# Fitting a nanobody to DivIVA

One glutamate stands out on the helical surface of our target, the cell division protein DivIVA from Aneurinibacillus: it draws hydrogen bonds from a whole stretch of the starting nanobody's CDR2 backbone.

Target sequence: MSKKYFTVAEANQLLPMIREEIAALQQIRNEFRQKYLELTTYKKRHVQQAALDTQEEYIFKLESSMEFLEIQAKMHVNNIRNQGAQLKEIEPGLVDFPTIINGEEALLCWREGEEKITHYHGLYDGFAGRKKLE

Starting nanobody: EVQLLESGGGEVQPGGSLRLSCAASGFTISSYSMSWYRQAPGKQREWVSVIGRHGNTGWAESVKGRFTISRDNAKNTLYLQMSSLRAEDTAVYYCTSGKSVLQYPLDDQDYWGQGTLVTVKP

Predicted complex (target, then binder):
Amino acid sequence: MSKKYFTVAEANQLLPMIREEIAALQQIRNEFRQKYLELTTYKKRHVQQAALDTQEEYIFKLESSMEFLEIQAKMHVNNIRNQGAQLKEIEPGLVDFPTIINGEEALLCWREGEEKITHYHGLYDGFAGRKKLE
Amino acid sequence: EVQLLESGGGEVQPGGSLRLSCAASGFTISSYSMSWYRQAPGKQREWVSVIGRHGNTGWAESVKGRFTISRDNAKNTLYLQMSSLRAEDTAVYYCTSGKSVLQYPLDDQDYWGQGTLVTVKP
Repeated sequence: MSKKYFTVAEANQLLPMIREEIAALQQIRNEFRQKYLELTTYKKRHVQQAALDTQEEYIFKLESSMEFLEIQAKMHVNNIRNQGAQLKEIEPGLVDFPTIINGEEALLCWREGEEKITHYHGLYDGFAGRKKLE
Repeated sequence: EVQLLESGGGEVQPGGSLRLSCAASGFTISSYSMSWYRQAPGKQREWVSVIGRHGNTGWAESVKGRFTISRDNAKNTLYLQMSSLRAEDTAVYYCTSGKSVLQYPLDDQDYWGQGTLVTVKP
């Protein structure tokens, strides 16, 4: 068996780390979006100008910094996935944990803002179909 | 049709080196962020390294200083140079064209190859 199944306790123990990774992801995404807007605004203003070395250097540096943010984000996503958790959404953070309930595969479900794991759902039900743990 | 074909796997002794290749067809690798992943028997798939379109690279802590990702744009081929190999590096290695987790939904799919087996034997 290559898949880890979590108890509620095991999944709850990961939440502090998961919260930190999600907060970092959200900050990185915000920075990326600001740089993306800067890049597209700059390109619109200068679309008809001859390519100057300073313009090419500016665009390259901006695109390179955006790429660095993309790589940092992938590392944070990887930190969550390496624990066996399934990151479903960055904002609000939504994380599922493989588990077994009543002999059947299910997913423990945590959304950012919840103090601990209190819900689960079937493999194909998603957040909208989640049920409270007893 | 997009294809990613890994090669260069094999058996090697601890401390040895291998170079994996990933030949791409159906798209231009220099236009994408490209990654290596691995999956050891009985374990979940683990990200190994990434090279971005602008040449920035990242790597998992477990391979830091031992593995180097690179590409040859003229050959449309991604590489993973592995050195100082250890028993825990035994896995099937996959290349993928990764979409940005910041620009695309998290469940948007990468293109994956079939993998190449690396076995590090005592």

That glutamate is Glu67, numbering each chain sequentially and using no antibody scheme. Nearby, the binder's framework meets target Lys74, while CDR3 reaches from target Phe32 across to Leu87. Every structure and binding effect described here is predicted by computation, not measured. Each design modifies the current lead, initially the starting nanobody.

## Design 1

Q: Binder Ser35 in CDR1 grazes target Lys74, and Ser100 in CDR3 rests against target Glu70. Would Ser35→Arg + Ser100→Arg count as affinity maturation?

A: No, predicted affinity erodes severely, and no reliable pose emerges. Long arginines may crowd spaces suited to serine, though either replacement could be responsible.

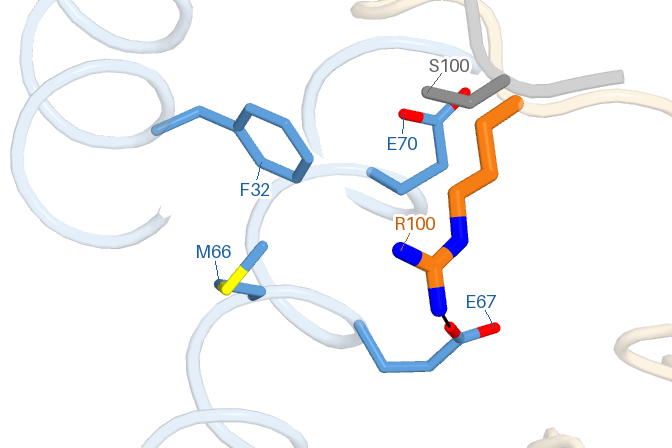
Ser100→Arg, with the old side chain gray, the new one orange, and target Phe32, Met66, Glu67 and Glu70 blue. The close-ups each come from a single predicted structure, whose polar contacts are dashed; only those that persist from model to model count as bonds in the text.

## Design 2

Q: Binder Val50 in CDR2 touches target Ile71, and Val101 in CDR3 touches target Ala73 and Val77. Is Val50→Phe + Val101→Ile neutral for binding?

A: No, it is predicted to be detrimental. Phe50 adds target Glu67 and Phe68, and Ile101 adds target Lys74, but the pose shifts and binder Tyr37 loses its hydrogen bond to that lysine. Extra bulk at either position may unseat the nanobody.

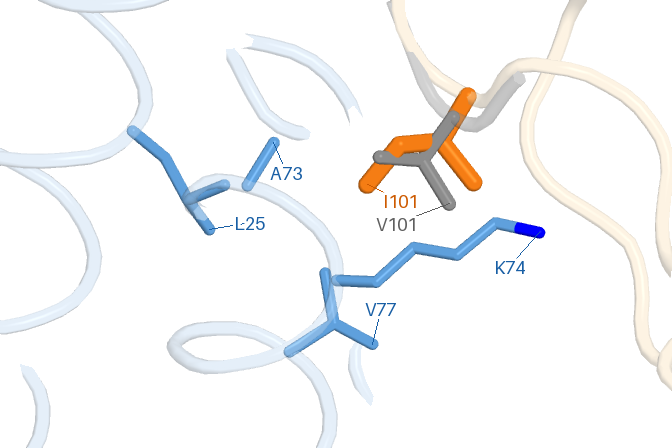
Val101→Ile beside target Ala73, Lys74 and Val77.

## Design 3

Q: Binder Arg53 in CDR2 hydrogen-bonds to target Glu67 through its backbone. Is complex formation favoured or disfavoured by Arg53→Ile?

A: Neither; modelled formation is essentially unaffected, and the current lead stays. Isoleucine makes the same backbone bond, which probably explains why the side chain matters little.

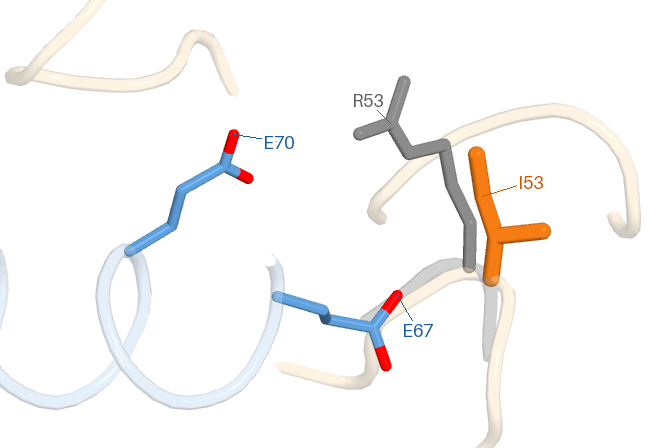
Arg53→Ile near target Glu67 and Glu70.

## Design 4

Q: Binder Asn56 in CDR2 hydrogen-bonds to target Ser64 and Glu67, while Arg53 offers only its backbone. Would Arg53→Ile + Asn56→Ile mature affinity?

A: Yes, predicted affinity improves, and both replacements enter the current lead. Ile56 keeps the backbone bond to target Glu67 and lies against Phe68 and Ile71, although binder Tyr37 loses its bond to target Lys74. Since Arg53→Ile alone is neutral, position 56 likely supplies the gain. Covering this hydrophobic patch seems worth more than asparagine's side-chain hydrogen bonds.

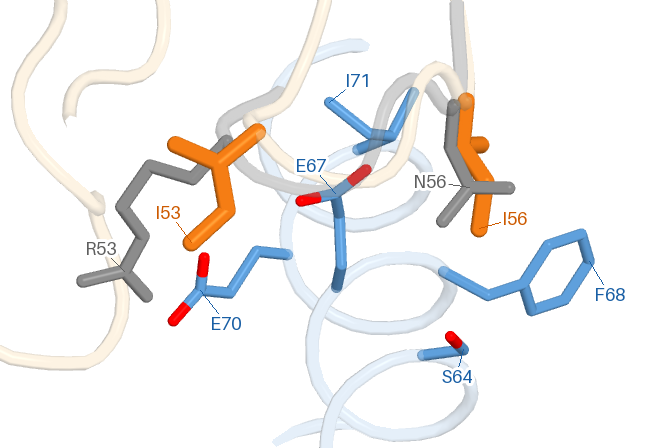
Arg53→Ile + Asn56→Ile with target Ser64, Glu67, Phe68 and Ile71.

## Design 5

Q: Binder Ile56 now sits against target Glu67, Phe68 and Ile71. Is Ile56→Phe a neutral change?

A: Yes, computed binding is about the same, and isoleucine stays. The ring trades target Ile71 for Ser64 while retaining Phe68 and the backbone bond, suggesting that the patch accepts different hydrophobic shapes.

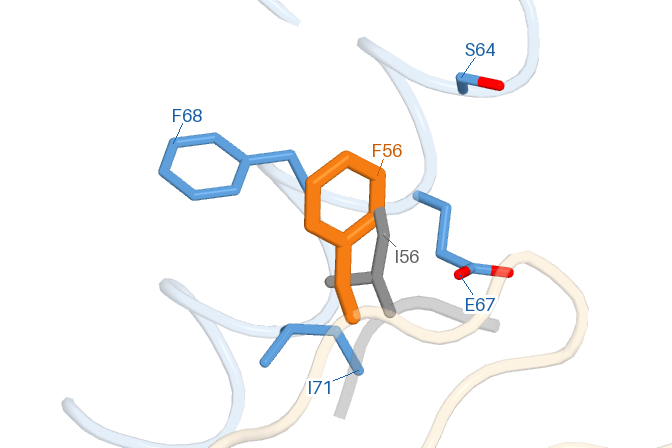
Ile56→Phe among target Ser64, Glu67, Phe68 and Ile71.

## Design 6

Q: Binder Trp59 in CDR2 brushes target Met75, and Gln103 in CDR3 touches target Phe32 and hydrogen-bonds to Glu70. Does Trp59→Leu + Gln103→Trp favour or disfavour the complex?

A: The prediction strongly disfavours it, leaving no trustworthy pose to inspect. Tryptophan might be too large at 103, or Trp59 might support the binder's own structure; the pair cannot separate these possibilities.

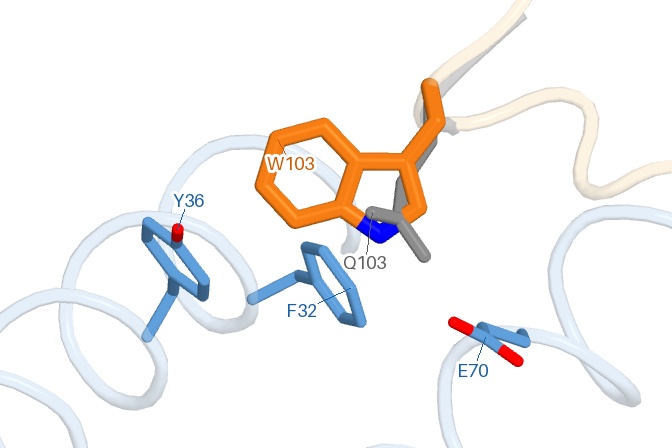
Gln103→Trp near target Phe32, Tyr36 and Glu70.

## Design 7

Q: Binder Gly58 in CDR2 makes only glancing contact with target Ile71 and Met75. Is Gly58→Pro an affinity-maturing replacement?

A: No, it erodes predicted affinity. Pro58 finds no lasting contact, the nanobody shifts, and binder Gly55 loses its backbone bond to target Glu67. Proline's constrained backbone may distort the loop around that glutamate.

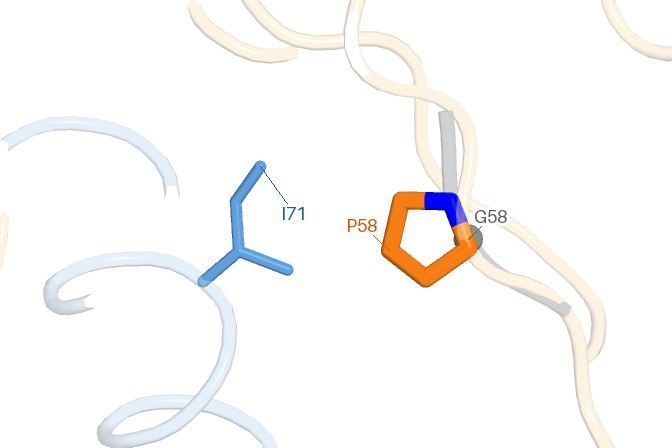
Gly58→Pro near target Ile71, with the old binder laid onto the new pose.

## Design 8

Q: Binder Leu102 in CDR3 nestles among target Ile28, Arg29, Phe32, Glu70 and Ala73, while Ile56 covers target Phe68 and Ile71. Is Ile56→Phe + Leu102→Val neutral as far as binding goes?

A: No, modelled binding suffers. Phe56 sits as it does in design 5, where it is harmless, which points to Val102. Valine retains only target Arg29 and Phe32, and neighbouring CDR3 residues lose contacts too. It is probably too short to fill the pocket.

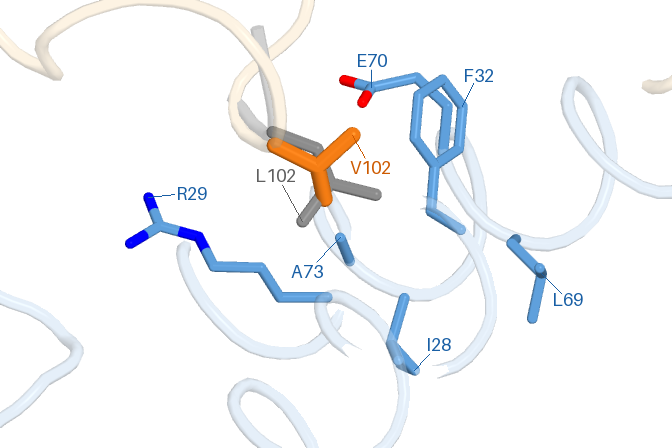
Leu102→Val among target Ile28, Arg29, Phe32, Glu70 and Ala73.

## Design 9

Q: Binder Gln103 leans on target Phe32 and hydrogen-bonds to Glu70. Is complex formation favoured or disfavoured by Gln103→Met?

A: Neither, by prediction, so glutamine stays. Methionine gives up the hydrogen bond but touches target Tyr36 as well as Phe32, apparently an even exchange.

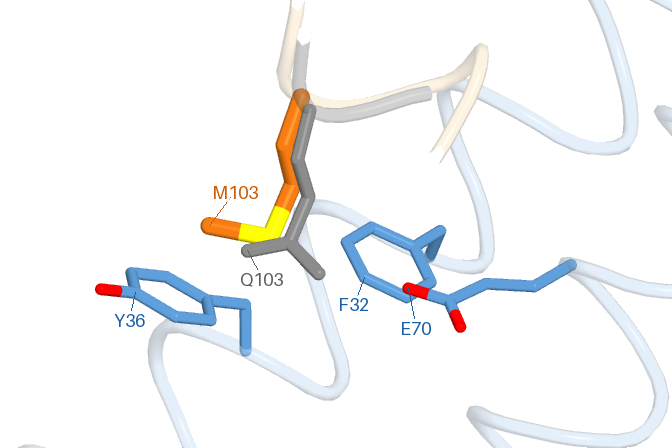
Gln103→Met beside target Phe32, Tyr36 and Glu70.

## Design 10

Q: Would Gln103→Leu, replacing that same binder contact with target Phe32 and Glu70, mature affinity?

A: No, expected affinity stays flat, and the current lead stands. Leucine also meets target Phe32 and Tyr36, while binder Leu102 loses touch with target Ile28. Contact with the aromatic rings again seems to offset the losses.

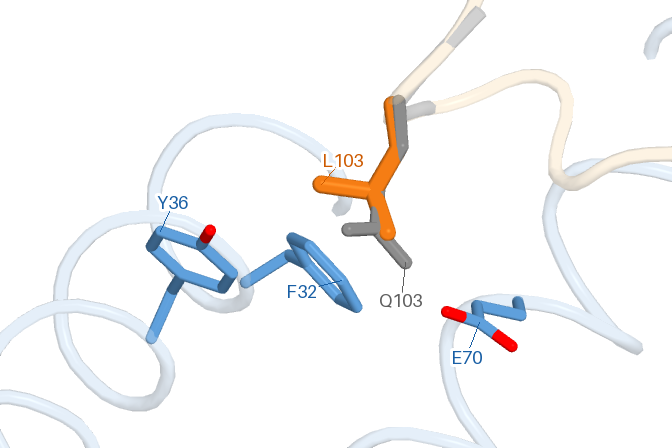
Gln103→Leu beside target Phe32, Tyr36 and Glu70.

## Design 11

Q: Binder Ile53 bonds to target Glu67 through its backbone, and Leu102 occupies the pocket lined by target Ile28 and Phe32. Is Ile53→Leu + Leu102→Ile neutral?

A: No, it is computed to be detrimental. Leu53 preserves the backbone bond, whereas Ile102 no longer reaches target Ile28. Neither replacement is tested alone, but as with valine, branching close to the backbone may suit this pocket poorly.

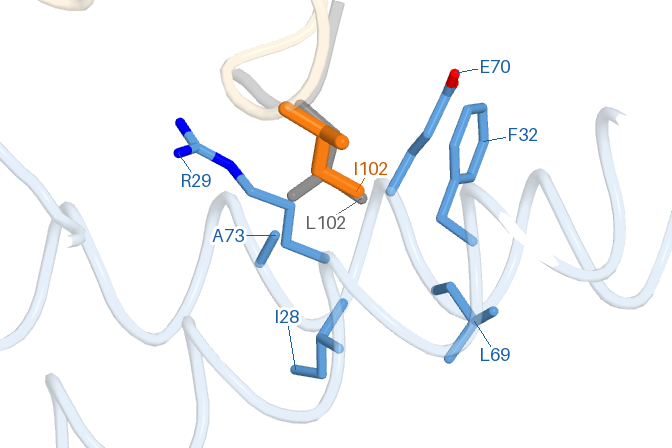
Leu102→Ile among target Ile28, Arg29, Phe32, Glu70 and Ala73.

## Design 12

Q: Binder His54 in CDR2 lies against target Phe60, Glu63 and Glu67. Does His54→Arg favour or disfavour complex formation?

A: Formation is predicted to be favoured, and Arg54 joins the current lead. It gives up target Phe60 but forms a salt bridge with Glu63 and keeps the backbone bond to Glu67. The binder's framework also picks up target Asn82. A long, positive side chain plausibly complements this acidic stretch better than mostly uncharged histidine.

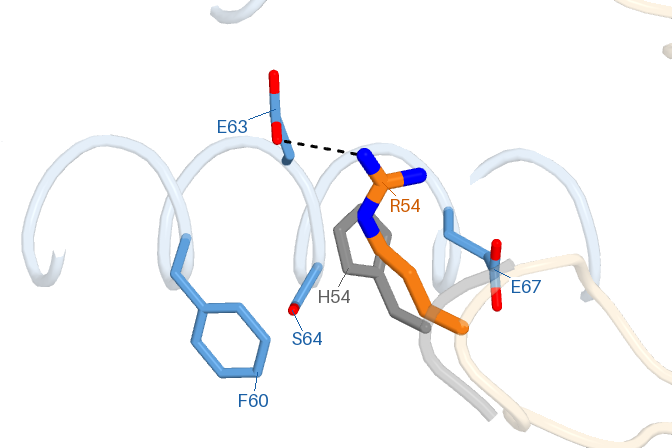
His54→Arg with target Phe60, Glu63, Ser64 and Glu67.

## Design 13

Q: Binder Arg54 pairs with target Glu63, and Leu106 in CDR3 touches target Leu87 and Ile90. Would Arg54→Leu + Leu106→Pro be considered affinity-maturing?

A: No, modelled affinity erodes. Leu54 still touches target Glu63 but cannot form a salt bridge. Pro106 keeps a backbone bond to target Arg81 while exchanging Ile90 for Lys88. Either loss could explain the decline.

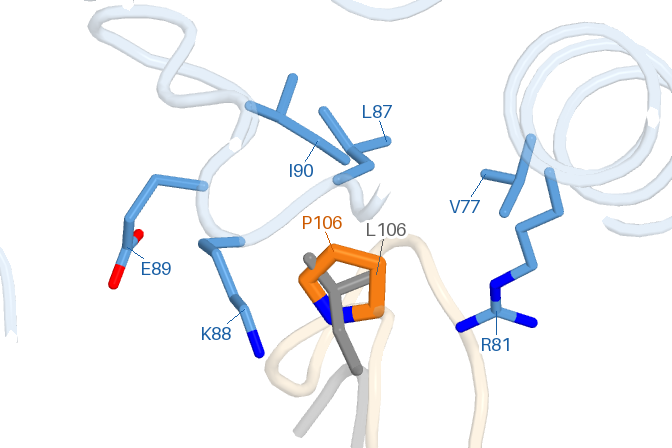
Leu106→Pro near target Arg81, Leu87, Lys88 and Ile90.

## Design 14

Q: Binder Arg54 holds its salt bridge to target Glu63, while Ser100 now only skims target Glu70. Is Arg54→Asn + Ser100→His neutral for binding?

A: No, it is predicted to be highly detrimental, and the complex has no dependable pose. Removing the charge at 54 and crowding position 100 are both plausible causes, but there are no contacts to confirm either.

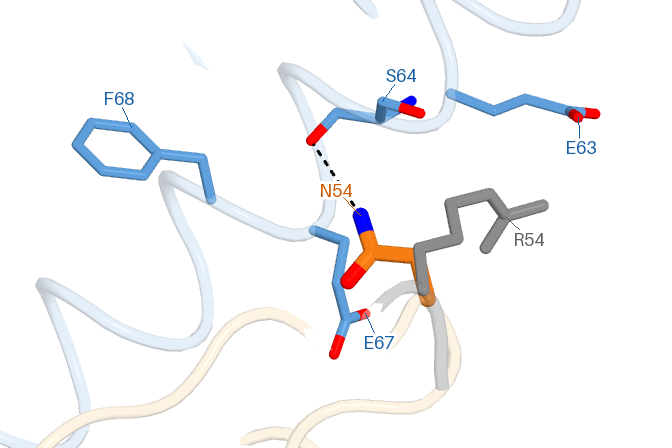
Arg54→Asn near target Glu63, Ser64, Glu67 and Phe68.

## Design 15

Q: Binder Gly55 in CDR2 makes a backbone bond to target Glu67, and Gly98 in CDR3 scarcely reaches target Lys74. Is the complex favoured or disfavoured by Gly55→Arg + Gly98→Glu?

A: It is favoured in the prediction, and both replacements enter the current lead. Glu98 forms a salt bridge with target Lys74, and binder Tyr37 regains its hydrogen bond to that lysine. Arg55 simply keeps the backbone bond. The new charge pair is an appealing explanation, but arginine near an acidic surface may also help, and neither is tested alone.

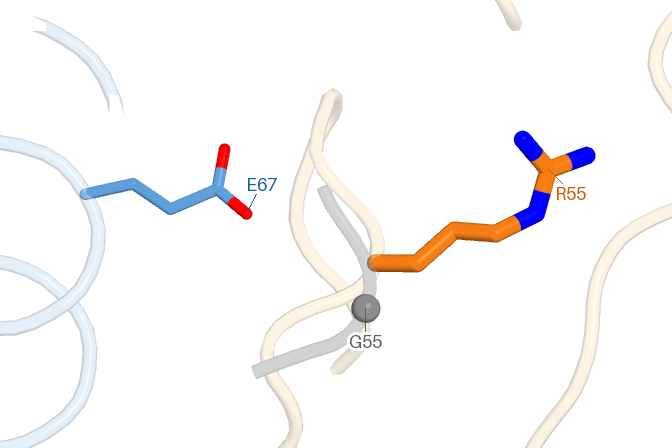
Gly55→Arg beside target Glu67.

## Design 16

Q: Binder Ile56 contacts target Ser64, Glu67, Phe68 and Ile71, and Gly58 grazes target Ile71 and Met75. Would Ile56→Val + Gly58→Lys mature affinity?

A: No, predicted affinity falls. Val56 keeps the same partners and Lys58 meets target Met75, but binder Trp47 loses target Lys74 and Asn78, and Tyr37 switches its bond from the former to the latter. A side chain at 58 may disturb the framework's fit, though the smaller valine could contribute.

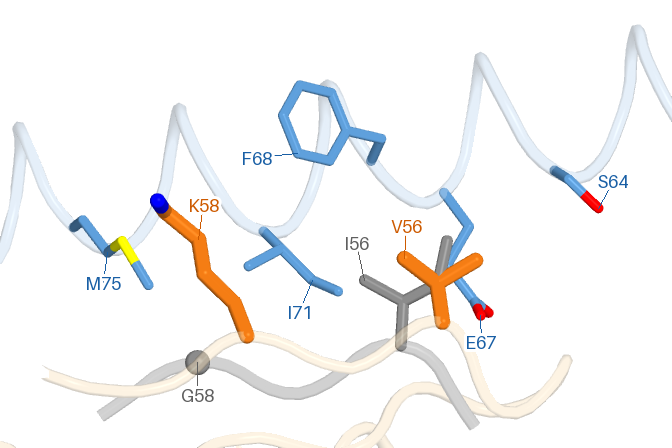
Ile56→Val + Gly58→Lys with target Glu67, Phe68, Ile71 and Met75.

## Design 17

Q: Binder Gly58 lies lightly against target Ile71 and Met75, and Ser100 now hydrogen-bonds to target Glu70. Is Gly58→Tyr + Ser100→Asp a neutral change?

A: No, computed binding is far worse. Tyr58 meets target Phe68 and Ile71, the pose shifts, and binder Trp47 again loses contacts. Asp100 puts a negative charge beside target Glu70. Bulk and repulsion may both play a part.

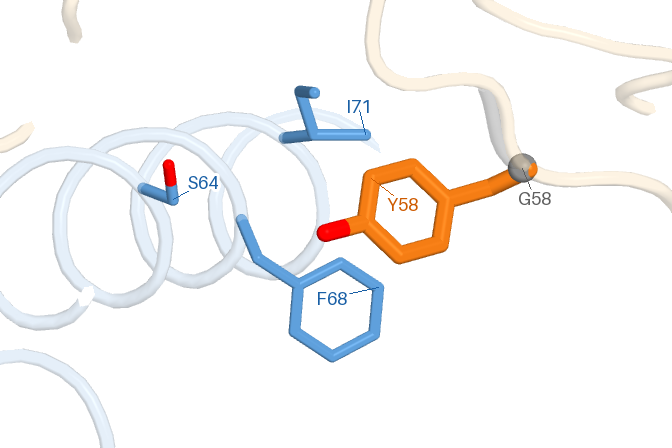
Gly58→Tyr near target Ser64, Phe68 and Ile71, with the old binder laid onto the new pose.

## What this target wants

Design 15 ranks highest in the series and is predicted to bind far better than the start. It carries Arg53→Ile + His54→Arg + Gly55→Arg + Asn56→Ile + Gly98→Glu.

Final nanobody: EVQLLESGGGEVQPGGSLRLSCAASGFTISSYSMSWYRQAPGKQREWVSVIGIRRITGWAESVKGRFTISRDNAKNTLYLQMSSLRAEDTAVYYCTSEKSVLQYPLDDQDYWGQGTLVTVKP

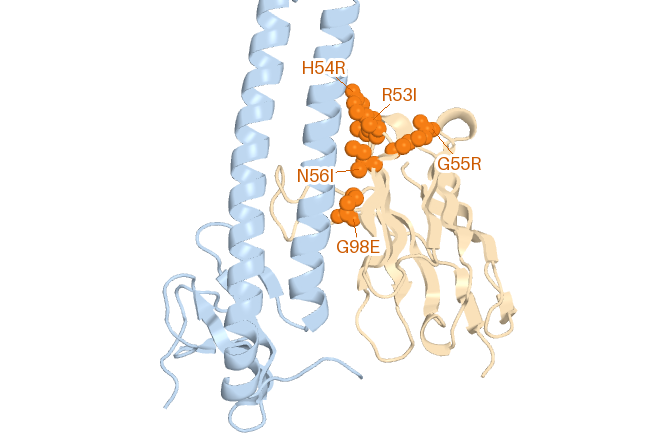
The whole final complex, with the target pale blue, the binder pale orange, and side chains that differ from the start as orange spheres.

The predictions favour a binder whose backbone at 53 to 56 gathers around target Glu67, with some freedom of side chain at 53. They prefer arginine at 54, facing target Glu63, and isoleucine or phenylalanine at 56, over target Phe68. Binder Glu98, beneficial together with Arg55, joins framework Tyr37 and Trp47 around target Lys74.

In CDR3, they favour leucine at 102, reaching target Ile28, and the best design keeps Leu106 against target Leu87 and Ile90. Position 103 accepts glutamine, methionine or leucine.

They argue against proline at binder position 58 and valine at 102. On the weaker evidence of paired replacements, they also discourage isoleucine at 102, extra bulk at 50 and 101, large side chains at 58, and anything bulky or acidic in place of Ser100 beside target Glu70.